User: Here is a 94-residue minibinder and its target, Phage Tail Protein X from Bacillota. How does the starting design sit?

Target: MKKYTTVQGDMWDSIAYAQLGNADYADKLMNANLQYREYYIFPAGIVLNLPEITGRVSDGMPPWKQVGG

Starting binder: LFELVDGFRKAHRAWGDYVAEKEKGSPDAEWYRREVERHRGNIEEAFADLGVESSEAKARFENIISIMKGELNLEMLDEFTAAAQDLLELIKAQ

Here is the predicted structure of the unmutated complex.
Amino acid sequence: MKKYTTVQGDMWDSIAYAQLGNADYADKLMNANLQYREYYIFPAGIVLNLPEITGRVSDGMPPWKQVGG
Amino acid sequence: LFELVDGFRKAHRAWGDYVAEKEKGSPDAEWYRREVERHRGNIEEAFADLGVESSEAKARFENIISIMKGELNLEMLDEFTAAAQDLLELIKAQ
């Protein structure tokens, strides 16, 4: 399981964007790290579990550009 | 407490999206502005549910709400973010 160590000023959405490819995965990231769910702005040094994402963000197309309804 | 944190987080995200879409001239900007308003309502509800009695905390909260009702630009987003973190720290210390 992959880990990420926070830096001062990290937020759930910014970590999800940088590490998981999309800020929309912030909820999935929080659900993998429920003990830290009350952080708004992270201090440095918090070790988070990075959940596995089933989306196709690595296909060379950003999620918000994908065709759909 | 989590509900309040979650509300601040989601409002911050919608606010940032609003600014980005507004700078592009995108009609999607209005959708995100409404999302900020919806999250403000959730934030108000979450704060009320905490039952905070501190007059300082209440004043800080009202300031945050006033910021959210003003112009939604990046400078004010920074003000919102700092004010939200300060309020959360104050609440956690009590």
């Amino acid at each position: 399981m992959k880990k990420y160590t926070t830096v001062q000023g990290d937020m759930w959405d910014s970590i999800a964007y940088a590490q998981l490819g999309n800020a929309d995965y912030a909820d999935k990231l929080m659900n993998a790290n429920l003990q830290y769910r009350e952080y708004y702005i992270f201090p440095a040094g918090i070790v988070l579990n990075l959940p596995e994402i089933t989306g196709r963000v690595s296909d060379g197309m950003p999620p918000w550009k994908q065709v759909g309804g | 407490l989590f509900e309040l944190v979650d509300g601040f987080r989601k409002a911050h995200r919608a606010w940032g999206d609003y600014v980005a879409e507004k700078e592009k001239g995108s009609p999607d900007a209005e959708w995100y502005r409404r999302e900020v308003e919806r999250h403000r309502g959730n934030i108000e509800e979450a704060f009320a549910d905490l039952g905070v009695e501190s007059s300082e905390a209440k004043a800080r909260f009202e300031n945050i709400i006033s910021i959210m009702k003003g112009e939604l630009n990046l400078e004010m987003l920074d003000e919102f973010t700092a004010a939200a973190q300060d309020l959360l720290e104050l609440i956690k210390a009590q």

Model: It binds in the model through helices 1 and 4. Binder V5, F8, T81, A84 and L88 gather around target Y40, while binder Q85 and K92 hydrogen-bond to the backbone of target I41 and E38. Nearby, binder R9 and R13 form salt bridges with an acidic patch of target D13, D24 and D27. All structures and binding effects here are computed, not measured.

User: With that as the template, what does the swap N73D do?

Model: Binder N73 lies in a loop with no lasting target contact. Predicted binding is essentially unchanged. The aspartate also stays clear of the target, so its charge probably has little to act on.

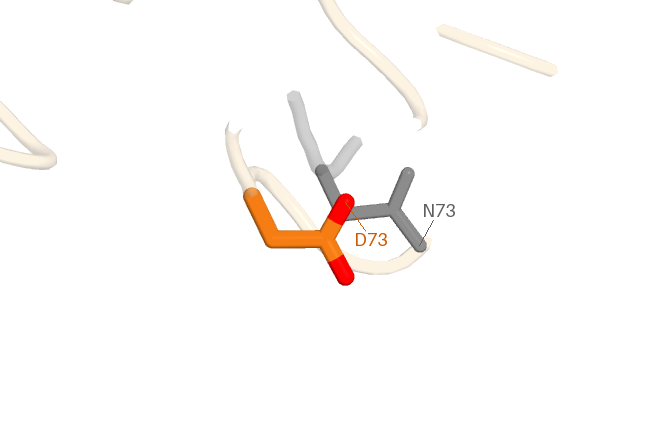
N73D, with no target residue near enough to draw; close-ups show the old side chain in gray, the new in orange and target residues in blue. The close-ups each come from a single predicted structure, whose polar contacts are dashed; the text goes by what most predictions agree on, which may be fewer bonds.

User: What about F80L?

Model: Binder F80, on helix 4, only grazes target Y40. The variant is about as good a predicted binder as the template. Leucine loses that faint contact, which apparently contributes little.

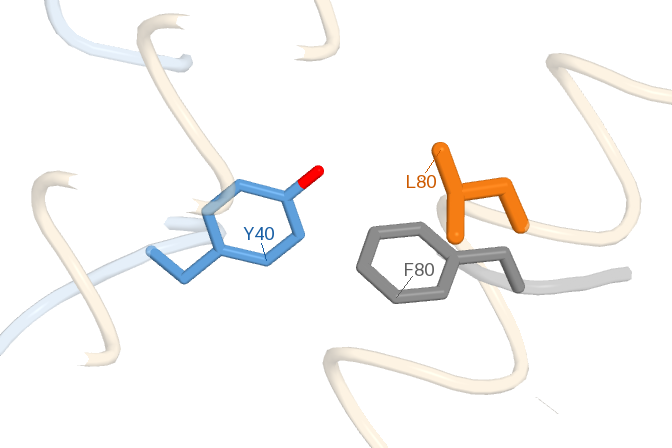
F80L beside target Y40.

User: And F80Y?

Model: This adds a hydroxyl to the ring that grazes target Y40, and predicted binding again holds level. Tyrosine makes the same light contact, and binder R9 now reaches target Y40 too. Position 80 seems peripheral, and the template keeps F80.

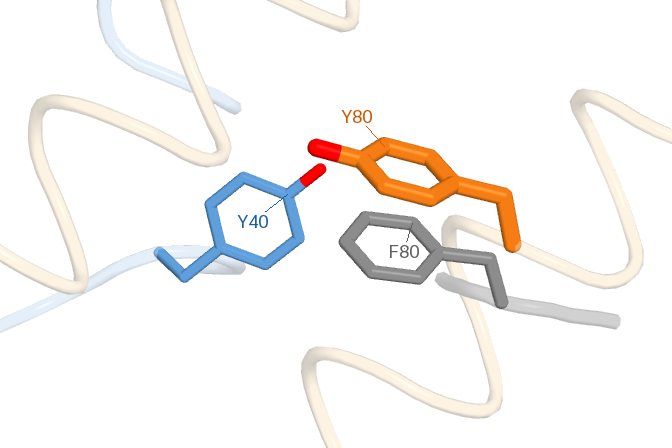
F80Y beside target Y40.

User: How does K10M/Q85R fare?

Model: Binder K10 brushes target D27, while Q85 rests against target I41 and hydrogen-bonds to its backbone. The variant is a far poorer predicted binder. It has no reliable placement from which to read contacts. Disturbing the glutamine's bond is a plausible cause, but the two swaps cannot be separated.

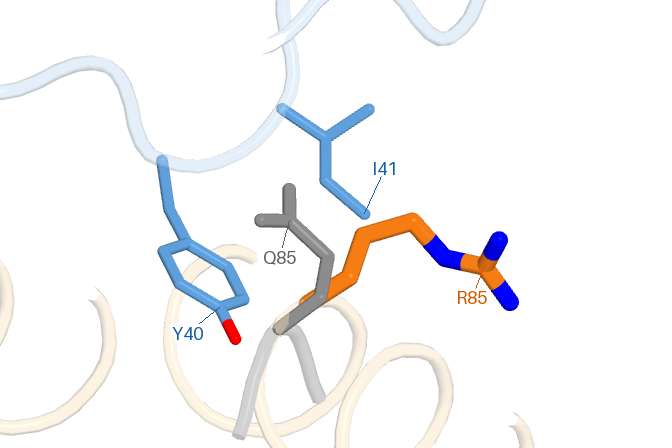
Q85R with target Y40 and I41.

User: What happens with H12F/L88I?

Model: Binder H12 lies against target M11, and L88 against target Y40. Predicted binding is reduced. Both new side chains keep the same partners, so the contacts leave the drop unexplained, and either swap could be responsible.

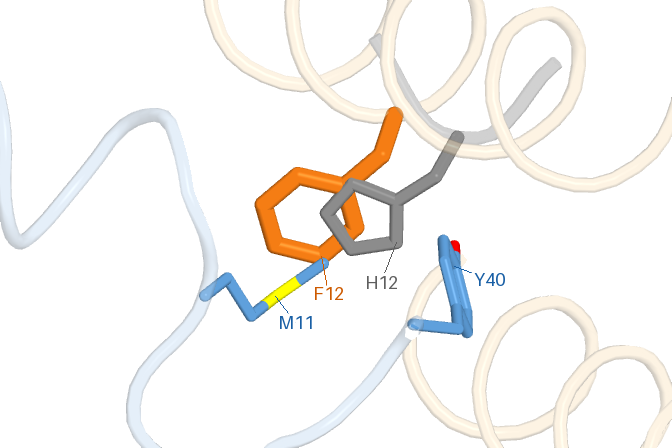
H12F with target M11 and Y40.

User: And R9W/K92Y?

Model: Binder R9 touches target W12, D13 and M30 and forms salt bridges with target D13 and D27. Binder K92 hydrogen-bonds to the backbone of target E38. Predicted binding is sharply reduced, and no dependable pose emerges. Tryptophan cannot replace arginine's charge beside two aspartates, which likely matters, though losing the lysine may contribute.

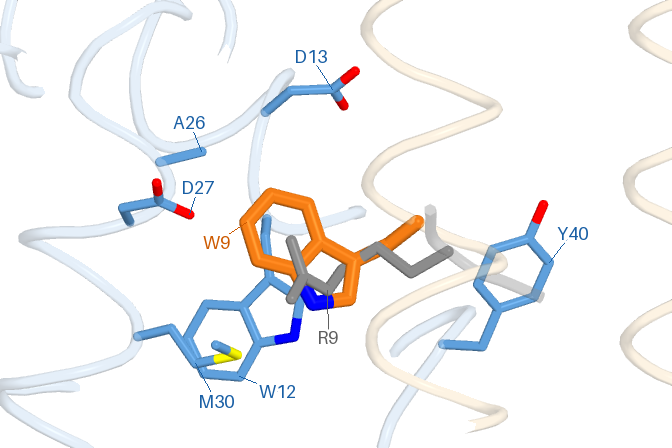
R9W with target W12, D13, A26, D27, M30 and Y40.

User: What does T81D do?

Model: Binder T81 sits against target Y40 from helix 4. Predicted binding stays about the same. Aspartate keeps that contact and adds a hydrogen bond to the tyrosine, while binder W31 picks up target G60. The new bond may only repay the cost of drawing a charged group away from water. T81 stays in the template.

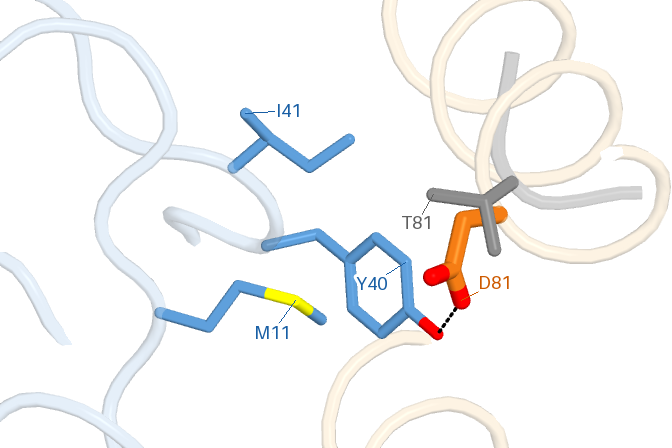
T81D with target M11, Y40 and I41.

User: How about A84P?

Model: The methyl group of binder A84 touches target Y40. This variant is neither a better nor a poorer predicted binder. Proline also touches the tyrosine, and the backbone of binder F80 gains a hydrogen bond to it. Proline often strains a helix, but its compact ring seems to be accommodated here. The template is left as it is.

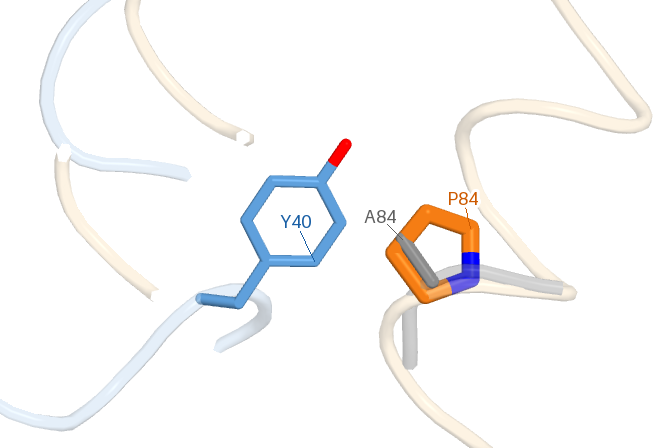
A84P beside target Y40.

User: What about L1M/F8L?

Model: Binder L1, at the start of the chain, leans on target E38, and F8 lies against target Y40. The pair gives a better predicted binder and becomes the template. M1 and L8 keep those partners, and binder R9 now contacts target Y40. Leucine may leave more room around the tyrosine, or flexible methionine may fit better along the glutamate; neither swap can take the credit alone.

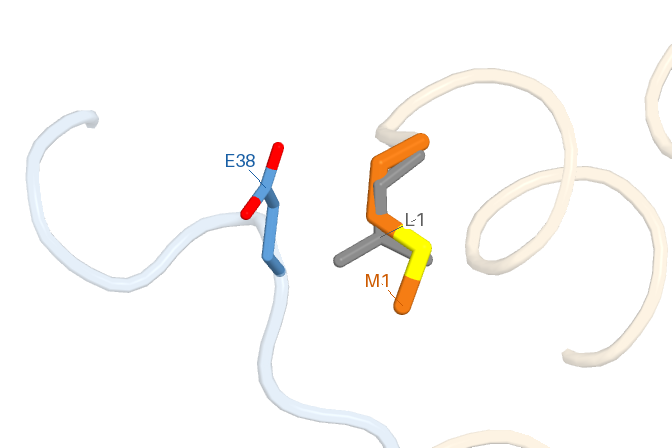
L1M beside target E38, with the old binder laid onto the new pose.

User: On that template, what does F2L do?

Model: Binder F2, on helix 1, spans target M30 and R37. Predicted binding is reduced. Leucine keeps target R37 and touches target E38, but loses target M30. An aromatic face suits both methionine sulfur and an arginine side chain, and leucine is probably too small to bridge them.

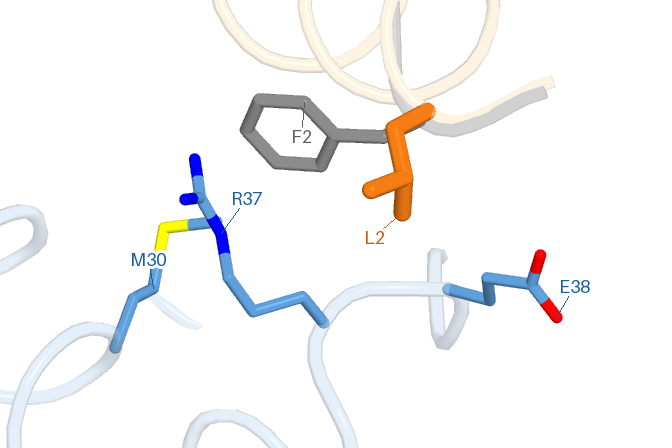
F2L with target M30, R37 and E38.

User: And V5I/W31Y?

Model: Binder V5 touches target E38 and Y40. In the current template, binder W31 on helix 2 covers another patch, the target stretch from G60 to W64. The result is a poorer predicted binder. I5 keeps both partners, while Y31 hydrogen-bonds to the backbone of target M61 and retains the stretch except for G60. Binder R9 loses target Y40. The smaller ring may cover less surface, or isoleucine may crowd the area around target Y40.

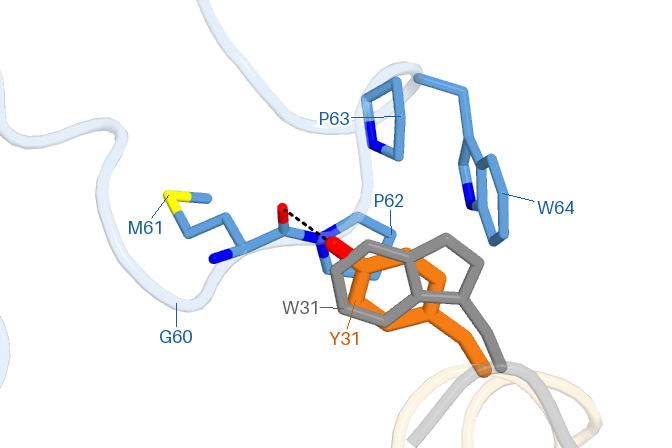
W31Y with target G60, M61, P62, P63 and W64.

User: What does F2N give?

Model: It puts a small polar group in place of the ring spanning target M30 and R37. Predicted binding is reduced here as well. Asparagine touches only target R37, and a new salt bridge between binder E21 and target K65 does not make up the difference. Both replacements for F2 lose target M30, suggesting that this reach matters.

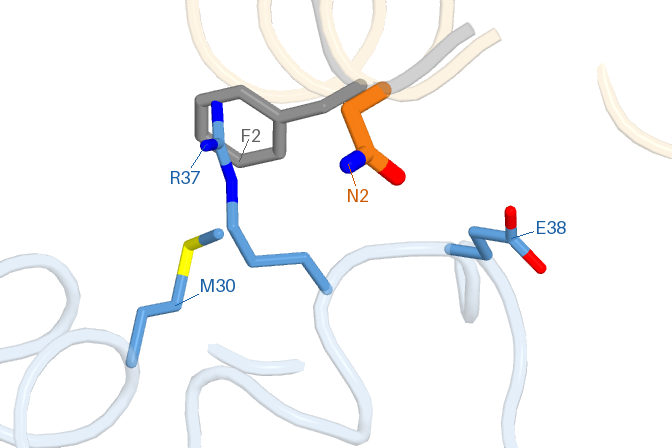
F2N with target M30, R37 and E38.

User: How does K10Y/W31M fare?

Model: Binder K10 skims target D27, and W31 covers target G60 through W64. This is a much poorer predicted binder. Y10 still skims the aspartate, but M31 has no lasting target contact. Binder M1, F2 and V5 also lose target E38, M30 and Y40, respectively. A broad ring at 31 probably helps seat the binder against this proline-rich stretch, although K10Y could share the blame.

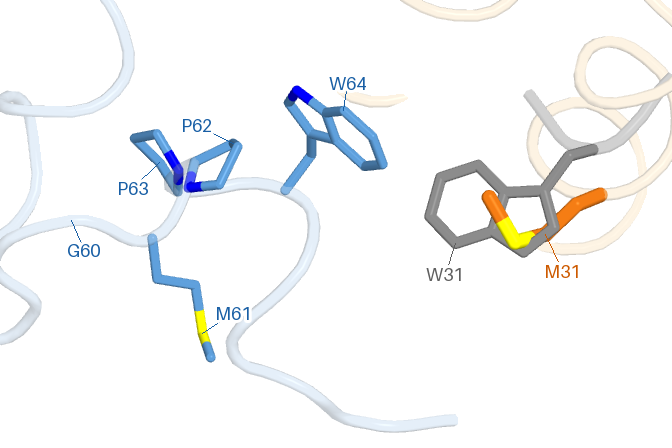
W31M with target G60, M61, P62, P63 and W64.

User: What about M1H?

Model: Binder M1 lies along target E38. With histidine, predicted binding is greatly reduced. The ring hardly reaches the glutamate, and binder R13 and K92 lose their hydrogen bonds to the backbone of target A23 and E38. A flexible nonpolar chain, as in leucine or methionine, may help hold the pose at this end.

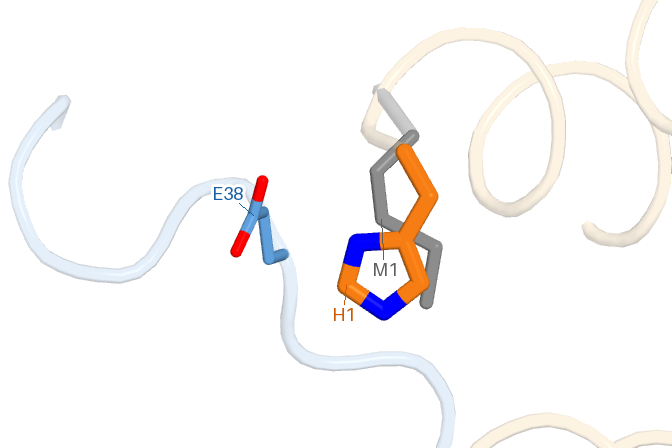
M1H beside target E38.

User: And E21Q/Q85L?

Model: Binder E21 has no consistent target contact, whereas Q85 touches target I41 and bonds to its backbone. Predicted binding is heavily reduced, with the binder's position left uncertain. Leucine's side chain cannot form hydrogen bonds, making Q85L the likelier cause, though it is not isolated.

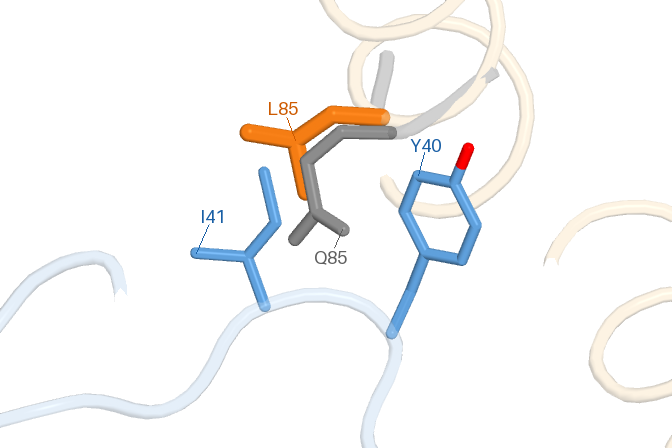
Q85L with target Y40 and I41.

User: What about E21F/Q85R?

Model: These replace the same free glutamate and the glutamine bonded to target I41. Again the variant is a far poorer predicted binder. F21 grazes target W64, and R85 touches target I41 without the backbone bond. Target K65 trades its salt bridge with binder D28 for one with binder D17, and comes close to the similarly charged binder R13. Arginine can donate hydrogen bonds, but may have the wrong length and geometry for this one.

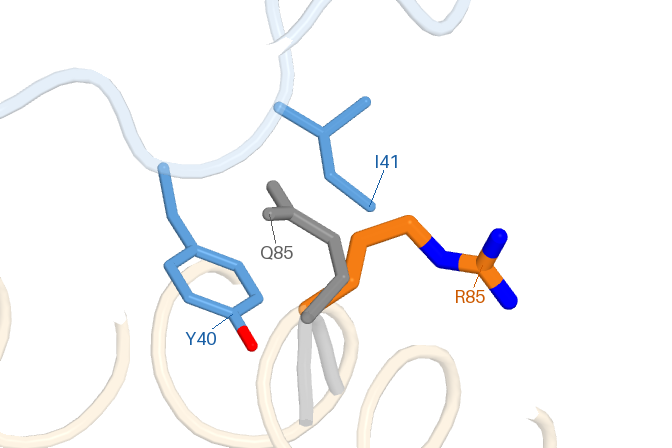
Q85R with target Y40 and I41.

User: What does D28N do?

Model: Binder D28, on helix 2, hydrogen-bonds to target W64 and forms a salt bridge with target K65. Predicted binding is improved, and D28N joins the template. Asparagine gives up both polar links and rests against target W64, which binder Y32 now touches too. Binder R13 ends up near target K65 despite their like charges. A neutral amide may settle against the tryptophan more readily than a carboxylate, and an exposed salt bridge is often worth little.

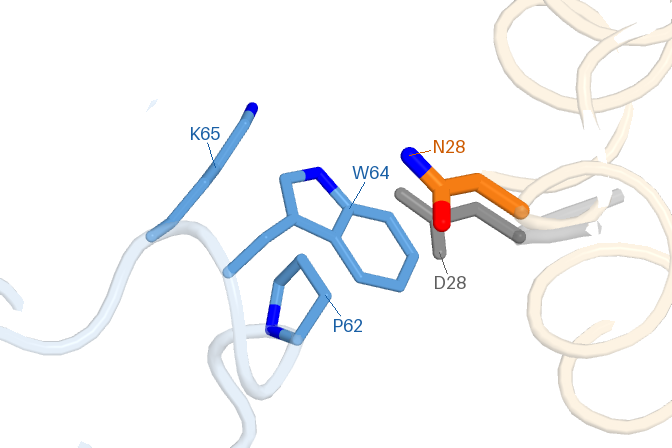
D28N with target P62, W64 and K65.

User: How does A84L fare on that template?

Model: It enlarges the binder alanine touching target Y40. The variant is a much poorer predicted binder and finds no trustworthy pose. Since alanine and proline both fit, leucine probably projects too far into the space the tyrosine needs.

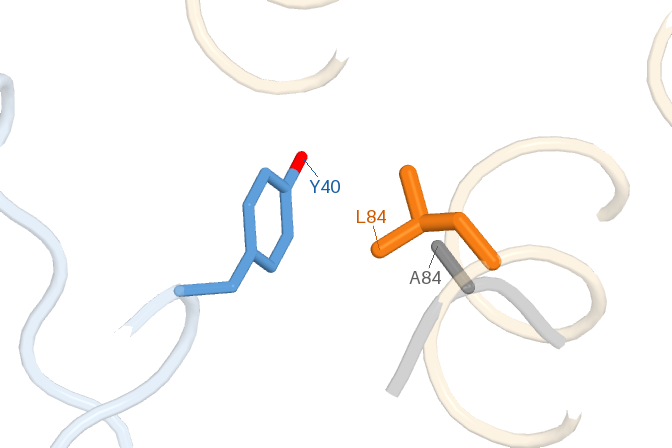
A84L beside target Y40.

User: And Q85I?

Model: This replaces only the binder glutamine that touches target I41 and bonds to its backbone. Predicted binding is strongly reduced. Isoleucine contacts target Y40 and I41 but cannot make the bond, while binder Y32 loses target P62 and binder T81 loses target I41. This single swap shows that position 85 matters in itself, and suggests that nonpolar contact cannot substitute for the hydrogen bond.

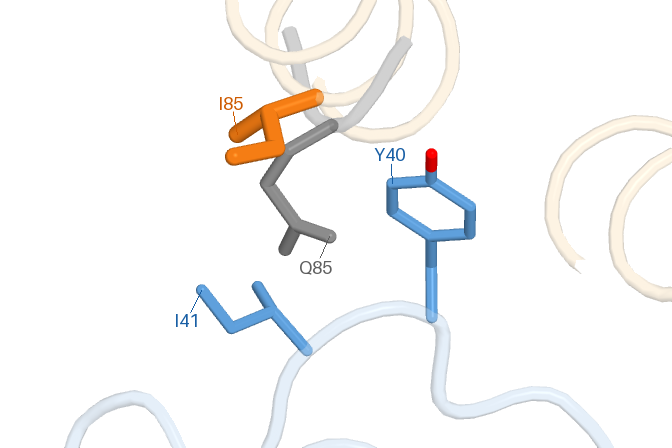
Q85I with target Y40 and I41.

User: Which design is best overall?

Model: The one carrying L1M/F8L/D28N. It is a far better predicted binder than the start, and its interface is modelled with confidence.

Final binder: MFELVDGLRKAHRAWGDYVAEKEKGSPNAEWYRREVERHRGNIEEAFADLGVESSEAKARFENIISIMKGELNLEMLDEFTAAAQDLLELIKAQ

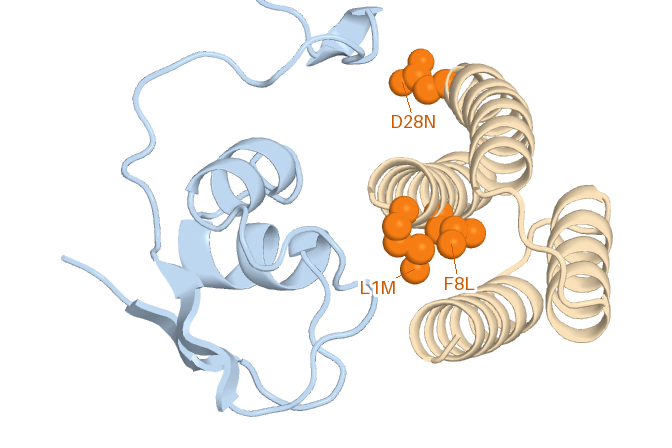
The final complex, with the target in pale blue, the binder in pale orange and side chains that differ from the start as orange spheres.

User: So what does this target want from a binder?

Model: The predictions favor a close fit around target Y40, supplied by binder V5, L8, A84 and L88, with a compact side chain at 84. Beside it, they favor binder Q85 for its bond to the backbone of target I41. At the start of the chain, they favor a flexible nonpolar residue at 1 against target E38, and phenylalanine at 2 to span target M30 and R37.

The best design also keeps binder R9 and R13 at the target's acidic patch and K92 at the backbone of target E38, although no variant isolates their contributions. Against target M61, P62 and W64, the predictions favor a broad aromatic patch from binder W31 and Y32, with neutral N28 alongside; the evidence for W31 comes from paired swaps.

They argue against leucine's bulk at 84, histidine at 1, smaller side chains at 2, and losing the glutamine at 85. The swaps at binder 73, 80 and 81 make little predicted difference, even when one adds a hydrogen bond.